# Designing a nanobody against the RNA-binding protein KhpA

Target, KhpA from an Actinomycetota bacterium: MSDEHATEMVARFARAMVEHPEEVSAVLGEDRGEPCVDLFVAEADRGQVIGRGGRGAHALRILLRAATGPRSAGGLGLRIVD

Starting nanobody, numbered sequentially along the chain: QVQLQESGGGLVQAGGSLRLSCAASGRTFSLKLMGWFRQAPGKEREFVATIILRNGITYYTDSVKGRFTISRDNAKNTVYLQMNSLKPDDTAVYYCAAARRLVGNVFSEEGYDYWGQGTQVTVSS

This is the structural model for those sequences.
């Protein structure tokens, strides 16, 4: 799966999780020299995306890594931007 | 609405530096994103750099990474583009752009609601 397709996949999942899906967007970004998905959500929806104990955010990160890369090359990270 | 005013363009020798400024006025509290595009003669306007105003996260087109730095001064409602190691290929009219929402592709013109009139940057060999 391409990085662009994986970025859109994350946005689609986030829209299903939140009260304000129209405020969700995602872009490819860079964190400390590594590519990552930067996910934007409404401030009121951040808790729904992060989830209890961070489990929502963790699940999205696992999904991205599974979708985008072999373990040796690394998958895309996820950053929930505010 | 919002008005954007660029400044800082000019003529510079290859290898030189310039700093562009873009001051926003009007209903600036609504802005979430500010950035720079450029248009060389005979070419389409292309993305250069953008910054998210709330958190300072930046994005750059590949050809300027390591040479250009976008930054912000929220107190002045101003963003800057520090352009170092300038090349003749950087010659263009540079446009400031701003958006109220972070929707769509922030690397394309369609992601931006407001535009400045442009400032000319000319890099001589």
């Amino acid at each position: 799966m391409s990085d662009e397709h994986a970025t859109e996949m994350v946005a689609r999942f986030a829209r299903a999780m939140v009260e304000h899906p129209e405020e969700v967007s995602a872009v490819l970004g860079e964190d400390r020299g590594e590519p990552c998905v930067d996910l934007f959500v409404a401030e009121a929806d951040r808790g729904q995306v992060i989830g209890r104990g961070g489990r929502g955010a963790h699940a999205l990160r696992i999904l991205l890594r599974a979708a985008t890369g072999p373990r040796s090359a690394g998958g895309l990270g996820l950053r929930i931007v505010d | 609405q919002v008005q954007l005013q660029e400044s800082g363009g000019g003529l510079v020798q290859a290898g030189g530096s310039l700093r562009l400024s873009c001051a926003a006025s009007g209903r600036t509290f609504s802005l979430k994103l500010m950035g720079w595009f450029r248009q060389a003669p005979g070419k389409e306007r292309e993305f250069v750099a953008t910054i998210i105003l709330r958190n300072g996260i930046t994005y750059y087109t590949d050809s300027v990474k390591g040479r250009f730095t976008i930054s912000r001064d929220n107190a002045k409602n101003t963003v800057y583009l520090q352009m170092n190691s300038l090349k003749p290929d950087d010659t263009a009219v540079y446009y400031c752009a701003a958006a109220r929402r972070l929707v769509g592709n922030v690397f394309s013109e369609e992601g931006y609601d407001y535009w400045g009139q442009g400032t000319q940057v000319t890099v001589s060999s």

All structures and outcomes here were computed rather than measured, so each statement about binding is a prediction drawn from a modelled interface.

## R54→Y + Y59→R

Once R54→Y + Y59→R were in the sequence, predicted affinity was lower. Both positions sit in the binder's CDR2. R54 had rested against the target's D82, while Y59 lay across target V27, G29 and D38 and hydrogen-bonded to D38. Arginine might seem a natural partner for that aspartate, but it lacks tyrosine's ring. The variant could not be placed reliably, and the starting design remained the parent sequence.

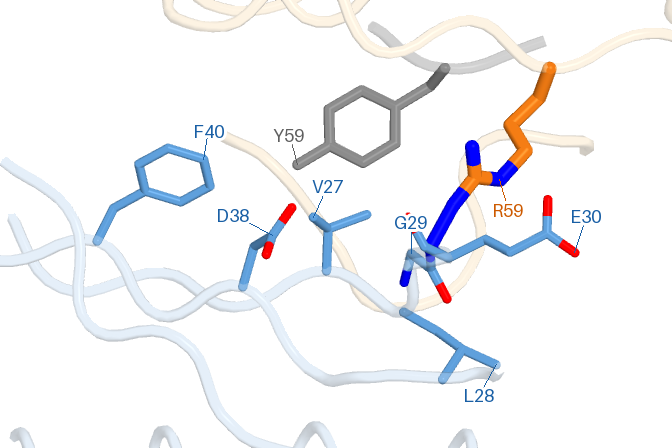
Y59→R near target V27, G29 and D38, with the old side chain gray, the new one orange and target residues blue. Dashes in these pictures mark polar contacts in a single prediction; a bond that most other predictions lack is treated as absent in the text.

## Y59→F + G104→P

Think of Y59→F + G104→P as a large downgrade to predicted binding. Phenylalanine kept the ring but lacked the hydroxyl that could bond to target D38. In CDR3, G104 had only grazed target V27, yet proline would restrict the loop's backbone. With no trustworthy model of the complex, either substitution could have been responsible.

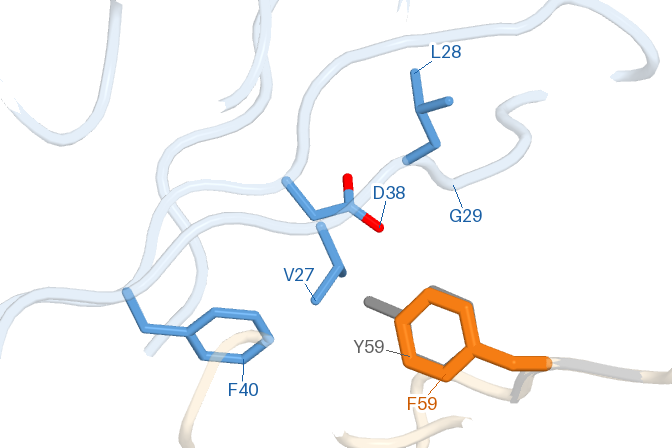
Y59→F overlaid on the parent pose, near target V27, G29 and D38.

## R54→Y + Y59→V

With R54→Y + Y59→V, the binder's predicted hold on the target loosened sharply. Valine is too short to cover the surface Y59 had spanned and has no polar tip for target D38, while R54→Y removed the positive charge beside target D82. No dependable binding mode emerged.

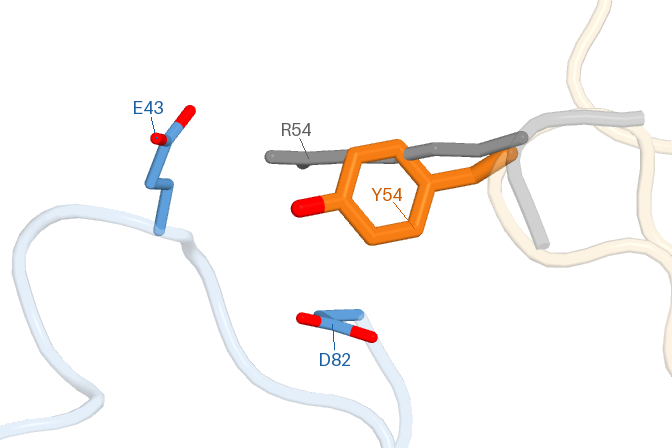
R54→Y overlaid on the parent pose, near target E43 and D82.

## V103→T + F107→Y

Following V103→T + F107→Y, the complex was predicted to be more stable. Each substitution gave CDR3 a hydroxyl with little change in shape. V103 had only brushed target S25, whereas T103 made a hydrogen bond to it involving the backbone. F107 had skimmed target L28; Y107 bonded to that residue's backbone and leaned on target V27. The binder's framework K65 also gained a salt bridge to target E30.

These polar contacts along an exposed target strand plausibly explained the gain, though neither substitution was tested alone. This design became the parent sequence.

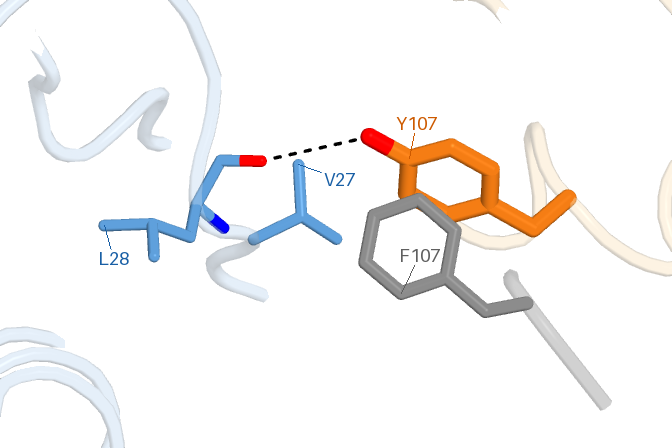
F107→Y beside target V27 and L28.

## Y59→R + T103→D + V106→I

Introducing Y59→R + T103→D + V106→I greatly decreased the binder's predicted affinity. The substitutions replaced the tyrosine bonded to target D38, put a negative charge at the position bonded to target S25, and enlarged the CDR3 valine touching target F40. The last was chemically mild, but the uncertain model could not separate their effects.

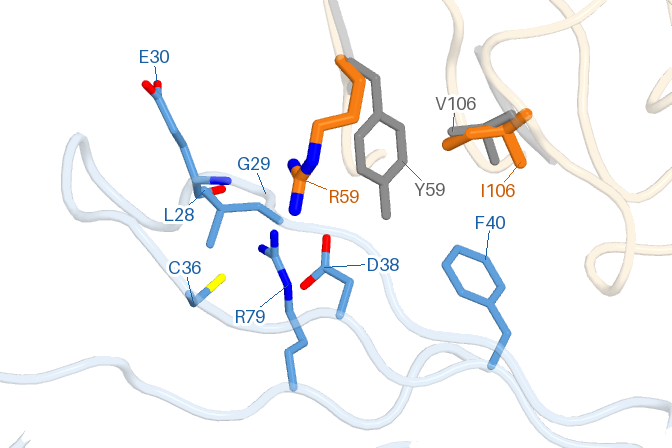
Y59→R and V106→I overlaid on the parent pose, near target G29, D38 and F40.

## N55→I + Y59→R

Once N55→I + Y59→R were in place, predicted affinity was much lower. In the parent sequence, N55 of CDR2 had hydrogen-bonded to target D82, including its backbone, which isoleucine's side chain cannot do. The tyrosine at target G29 and D38 went too, and the binder found no convincing position.

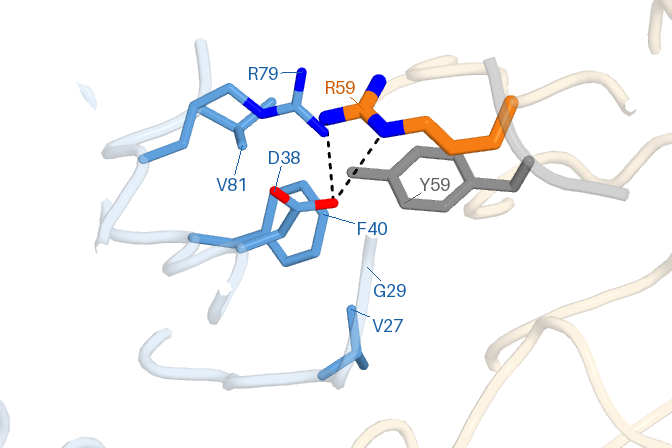
Y59→R near target G29, D38 and F40.

## Y59→V + G104→I + Y107→P

Y59→V + G104→I + Y107→P amounted to a major downgrade in predicted binding. The design gave up the tyrosines bonded to target D38 and L28, and added a branched side chain where glycine had lightly met target S25, V27 and F40. Lost bonds or a distorted CDR3 could explain this, but the model was too uncertain to tell.

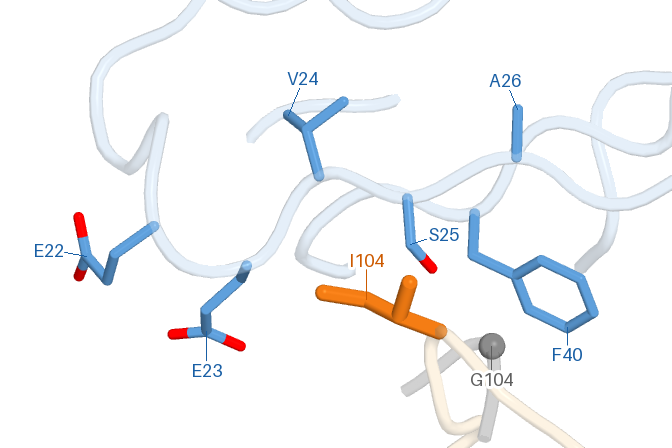
G104→I overlaid on the parent pose, near target S25, A26 and F40.

## R54→P + I57→E + Y59→F

With R54→P + I57→E + Y59→F, the modelled hold on the target weakened greatly. R54 had made only glancing contact with target D82, but proline could have strained CDR2. I57 had lain against target R79, so glutamate traded nonpolar contact for a possible charge pair, while F59 lacked the hydroxyl for target D38. No credible complex resulted.

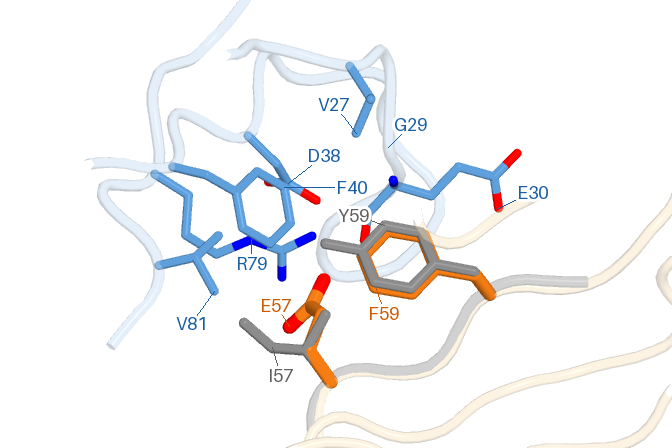
Y59→F and I57→E overlaid on the parent pose, near target D38, R79 and V81.

## I57→F + G104→Y

Following I57→F + G104→Y, the predicted complex was far less stable. Aromatic rings replaced both the isoleucine against target R79 and the glycine near target S25, V27 and F40. Crowding at either site was a reasonable suspicion, though there was no reliable structure to confirm it.

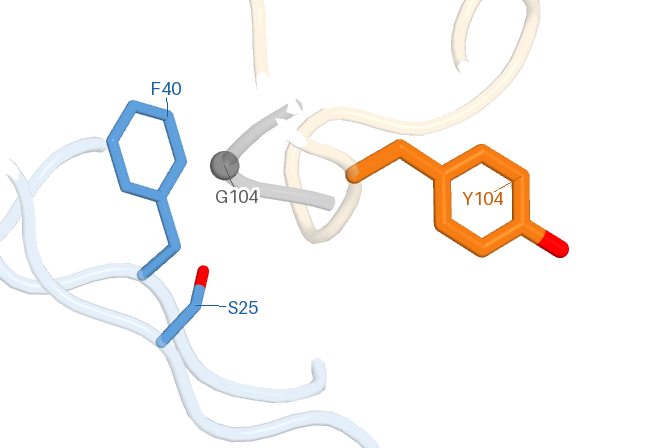
G104→Y overlaid on the parent pose, near target S25 and F40.

## R101→K + T103→F

Introducing R101→K + T103→F increased the binder's predicted affinity. In CDR3, R101 had formed a salt bridge with target E23, whereas K101 held no consistent contact. F103 now lay against E23 and retained the backbone hydrogen bond with target S25, suggesting that this bond did not need threonine's hydroxyl. The ring's added contact may have offset the lost bridge, although the contacts did not clearly account for a net gain. This design became the parent sequence.

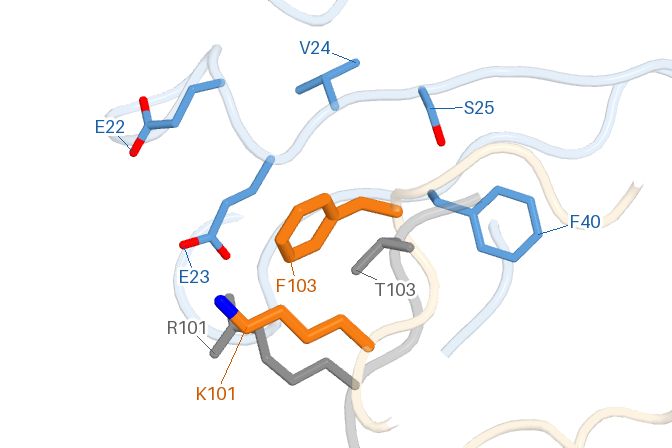
T103→F and R101→K near target E22, E23 and S25.

## N55→S + G104→E

Once N55→S + G104→E were introduced, predicted affinity was far lower. Serine shortened the side chain that had bonded to target D82, and glutamate added bulk and charge where glycine had just reached target S25, next to the binder's large F103. The binding mode was unresolved, leaving the cause open.

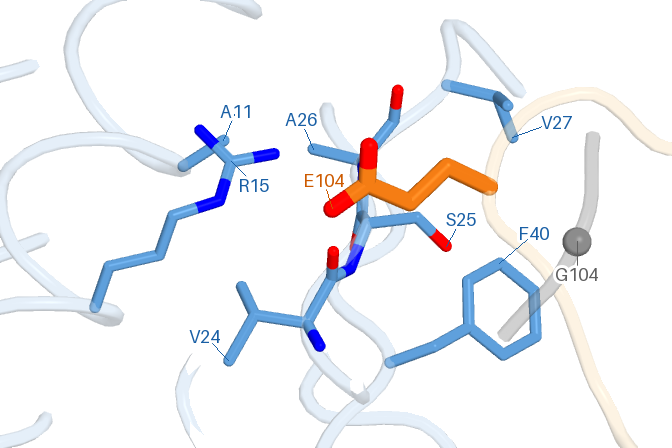
G104→E overlaid on the parent pose, near target R15, S25 and V27.

## L102→S + Y107→F

Think of L102→S + Y107→F as a steep downgrade to predicted binding. Here the binder shifted on the target. L102 of CDR3 had rested on target F40, but S102 sat against target S25 and made a backbone-to-backbone hydrogen bond with A26. F107 lost tyrosine's bond to target L28 and moved from V27 to G29 and E30.

The binder's R54 gained bonds to the backbone of target V41 and D82, and F103 moved from target E23 to E8. However, N55 lost its bond to target D82, and Y59 stopped leaning on target D38. The new contacts apparently could not replace the original anchors.

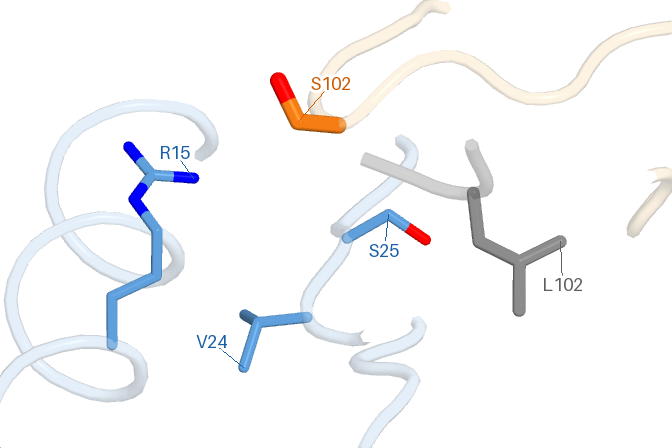
L102→S near target R15, V24 and S25, with the old binder overlaid on the new pose.

## F103→T + G104→E + V106→I

With F103→T + G104→E + V106→I, the binder's predicted hold tightened greatly. V106 had only skirted target V27 and F40, whereas the longer isoleucine settled against both, a good match for that hydrophobic patch. T103 gave up the contact with target E23 and the bond to S25, and both it and E104 touched the target's strand only lightly.

Elsewhere, the binder's K101 gained a salt bridge to target E23, and R54 gained one to target E43. Binder I52 left target F40, N55 lost its bond to target D82, and Y107 eased off target V27.

Better packing and charge pairing probably outweighed those losses, but no single substitution could take the credit. G104→E and V106→I had each appeared in a much poorer design, so their companions evidently mattered. This design became the parent sequence.

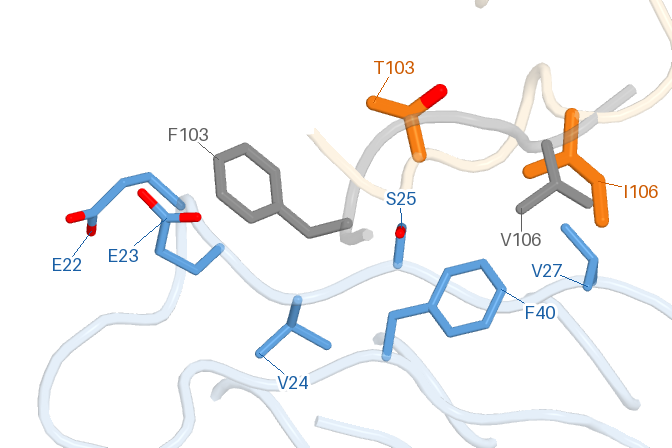
F103→T and V106→I near target E23, S25, V27 and F40.

## R54→H + L102→E

Following R54→H + L102→E, the modelled complex was much less stable. R54 had formed salt bridges with target E43 and D82; the shorter, mostly neutral histidine only touched D82 and bonded to its backbone. E102 still met target F40, but brought a charge to a nonpolar ring. Binder I52 regained contact with F40, while K101 lost its bridge to target E23. Weaker charge pairing likely contributed.

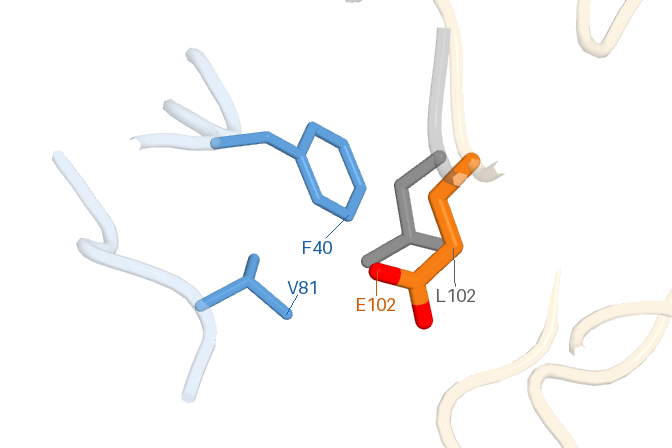
L102→E beside target F40 and V81.

## R54→M + Y107→S

Introducing R54→M + Y107→S sharply decreased predicted affinity. Methionine is long but has no charge to pair with target E43 and D82. Serine kept a hydroxyl, though probably too close to the binder's backbone to reach target L28 as tyrosine had. The complex could not be modelled with confidence.

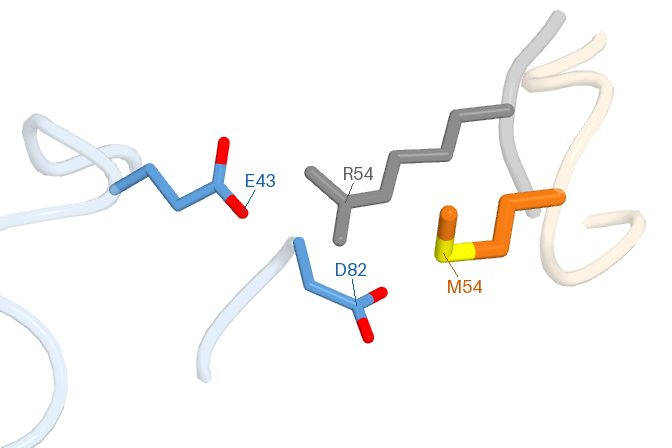
R54→M near target E43 and D82.

## Y59→N + L102→S

Once Y59→N + L102→S were in the sequence, predicted affinity was much lower. Small polar side chains replaced the large ones covering target G29, D38 and F40. Both could form hydrogen bonds, but presumably neither could fill the vacated space, and the binder's placement became uncertain.

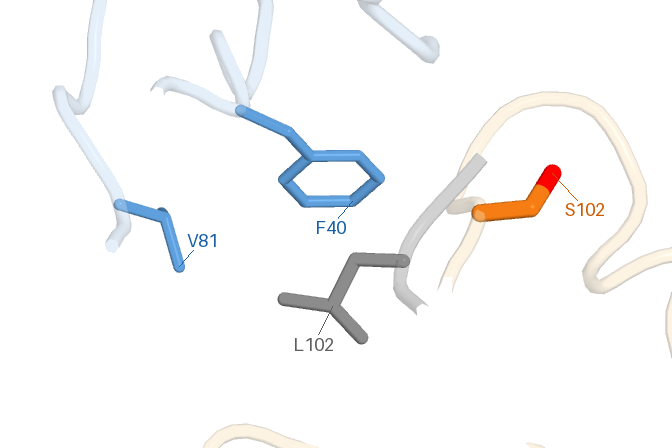
L102→S overlaid on the parent pose, near target F40 and V81.

## Y59→A + Y107→N

Y59→A + Y107→N proved a large downgrade to predicted binding. Alanine offered neither the ring nor the hydroxyl that had met target G29 and D38, and asparagine likely fell short of the backbone of target L28. No well-defined complex was obtained.

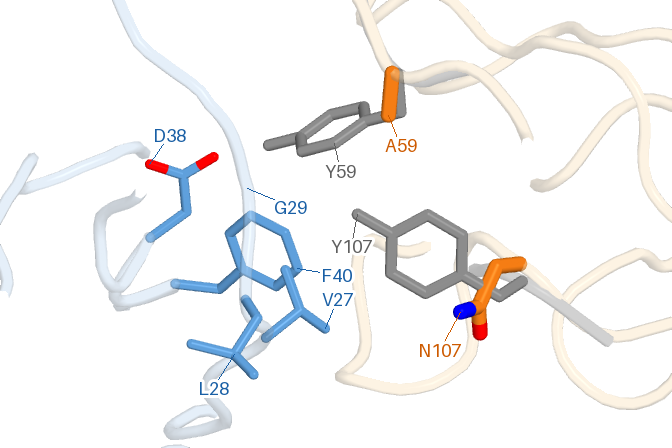
Y59→A and Y107→N overlaid on the parent pose, near target L28, G29 and D38.

## L102→I + I106→T

With L102→I + I106→T, the predicted hold on the target loosened considerably. I102 stayed against target F40 and added a backbone hydrogen bond with S25. T106, smaller and more polar, lost target F40 and only brushed V27. Binder I52 and Y59 picked up contacts with F40 and V27 respectively, and R54 bonded to the backbone of target D82 but lost its bridge to E43. Thinner packing at binder position 106 and that lost bridge were plausible causes.

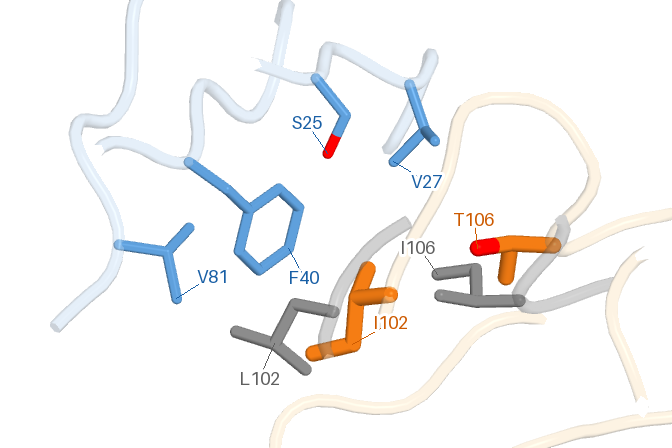
L102→I and I106→T near target S25, V27 and F40.

## R54→G + Y59→F

Following R54→G + Y59→F, the predicted complex was far less stable. Glycine removed the side chain bridging target E43 and D82, and phenylalanine removed the hydroxyl for target D38. The model settled on no reliable arrangement, and the parent sequence stood.

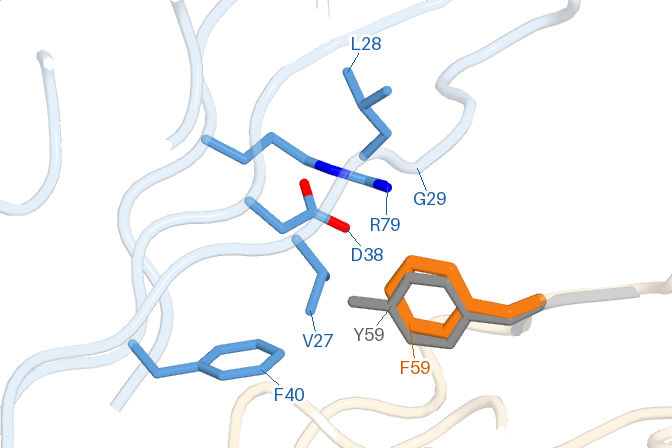
Y59→F overlaid on the parent pose, near target V27, G29 and D38.

## The overall best design and what KhpA wants from a binder

The best design came from the F103→T + G104→E + V106→I step. Relative to the start, it carried R101→K + V103→T + G104→E + V106→I + F107→Y, all in CDR3. It was predicted to bind far better, and its interface was modelled with confidence.

Final sequence: QVQLQESGGGLVQAGGSLRLSCAASGRTFSLKLMGWFRQAPGKEREFVATIILRNGITYYTDSVKGRFTISRDNAKNTVYLQMNSLKPDDTAVYYCAAARKLTENIYSEEGYDYWGQGTQVTVSS

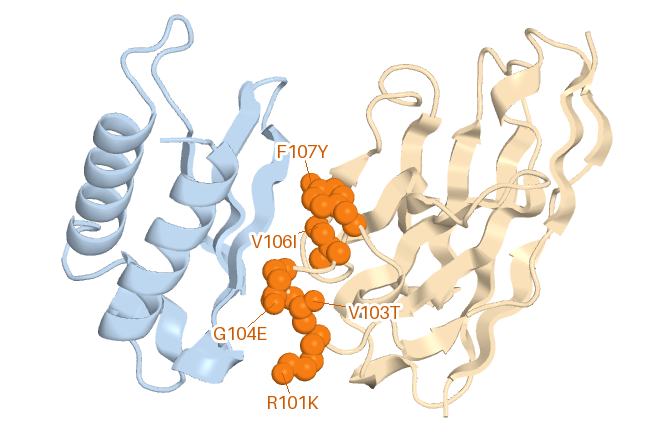
The whole final complex, with the target pale blue, the binder pale orange and side chains that differ from the start as orange spheres.

The predictions favored aliphatic side chains over the target's exposed strands: binder L102 on F40, I106 across V27 and F40, and I57 against R79. They also favored tyrosines at binder positions 59 and 107, reaching target D38 and the backbone of target L28 respectively. Every design that replaced either tyrosine fared worse, although always with other substitutions present.

Around these contacts, the models favored positive side chains facing the target's acidic residues: binder R54 with E43 and D82, K65 with E30, and K101 with E23. Binder positions 103 and 104 seemed to depend more on context, and touched the target only lightly in the best design.

On this evidence, the predictions argued against removing the charge at binder position 54, putting polar residues at 102 or 106, adding proline to either loop, and giving up the ring or hydroxyl of Y59 and Y107.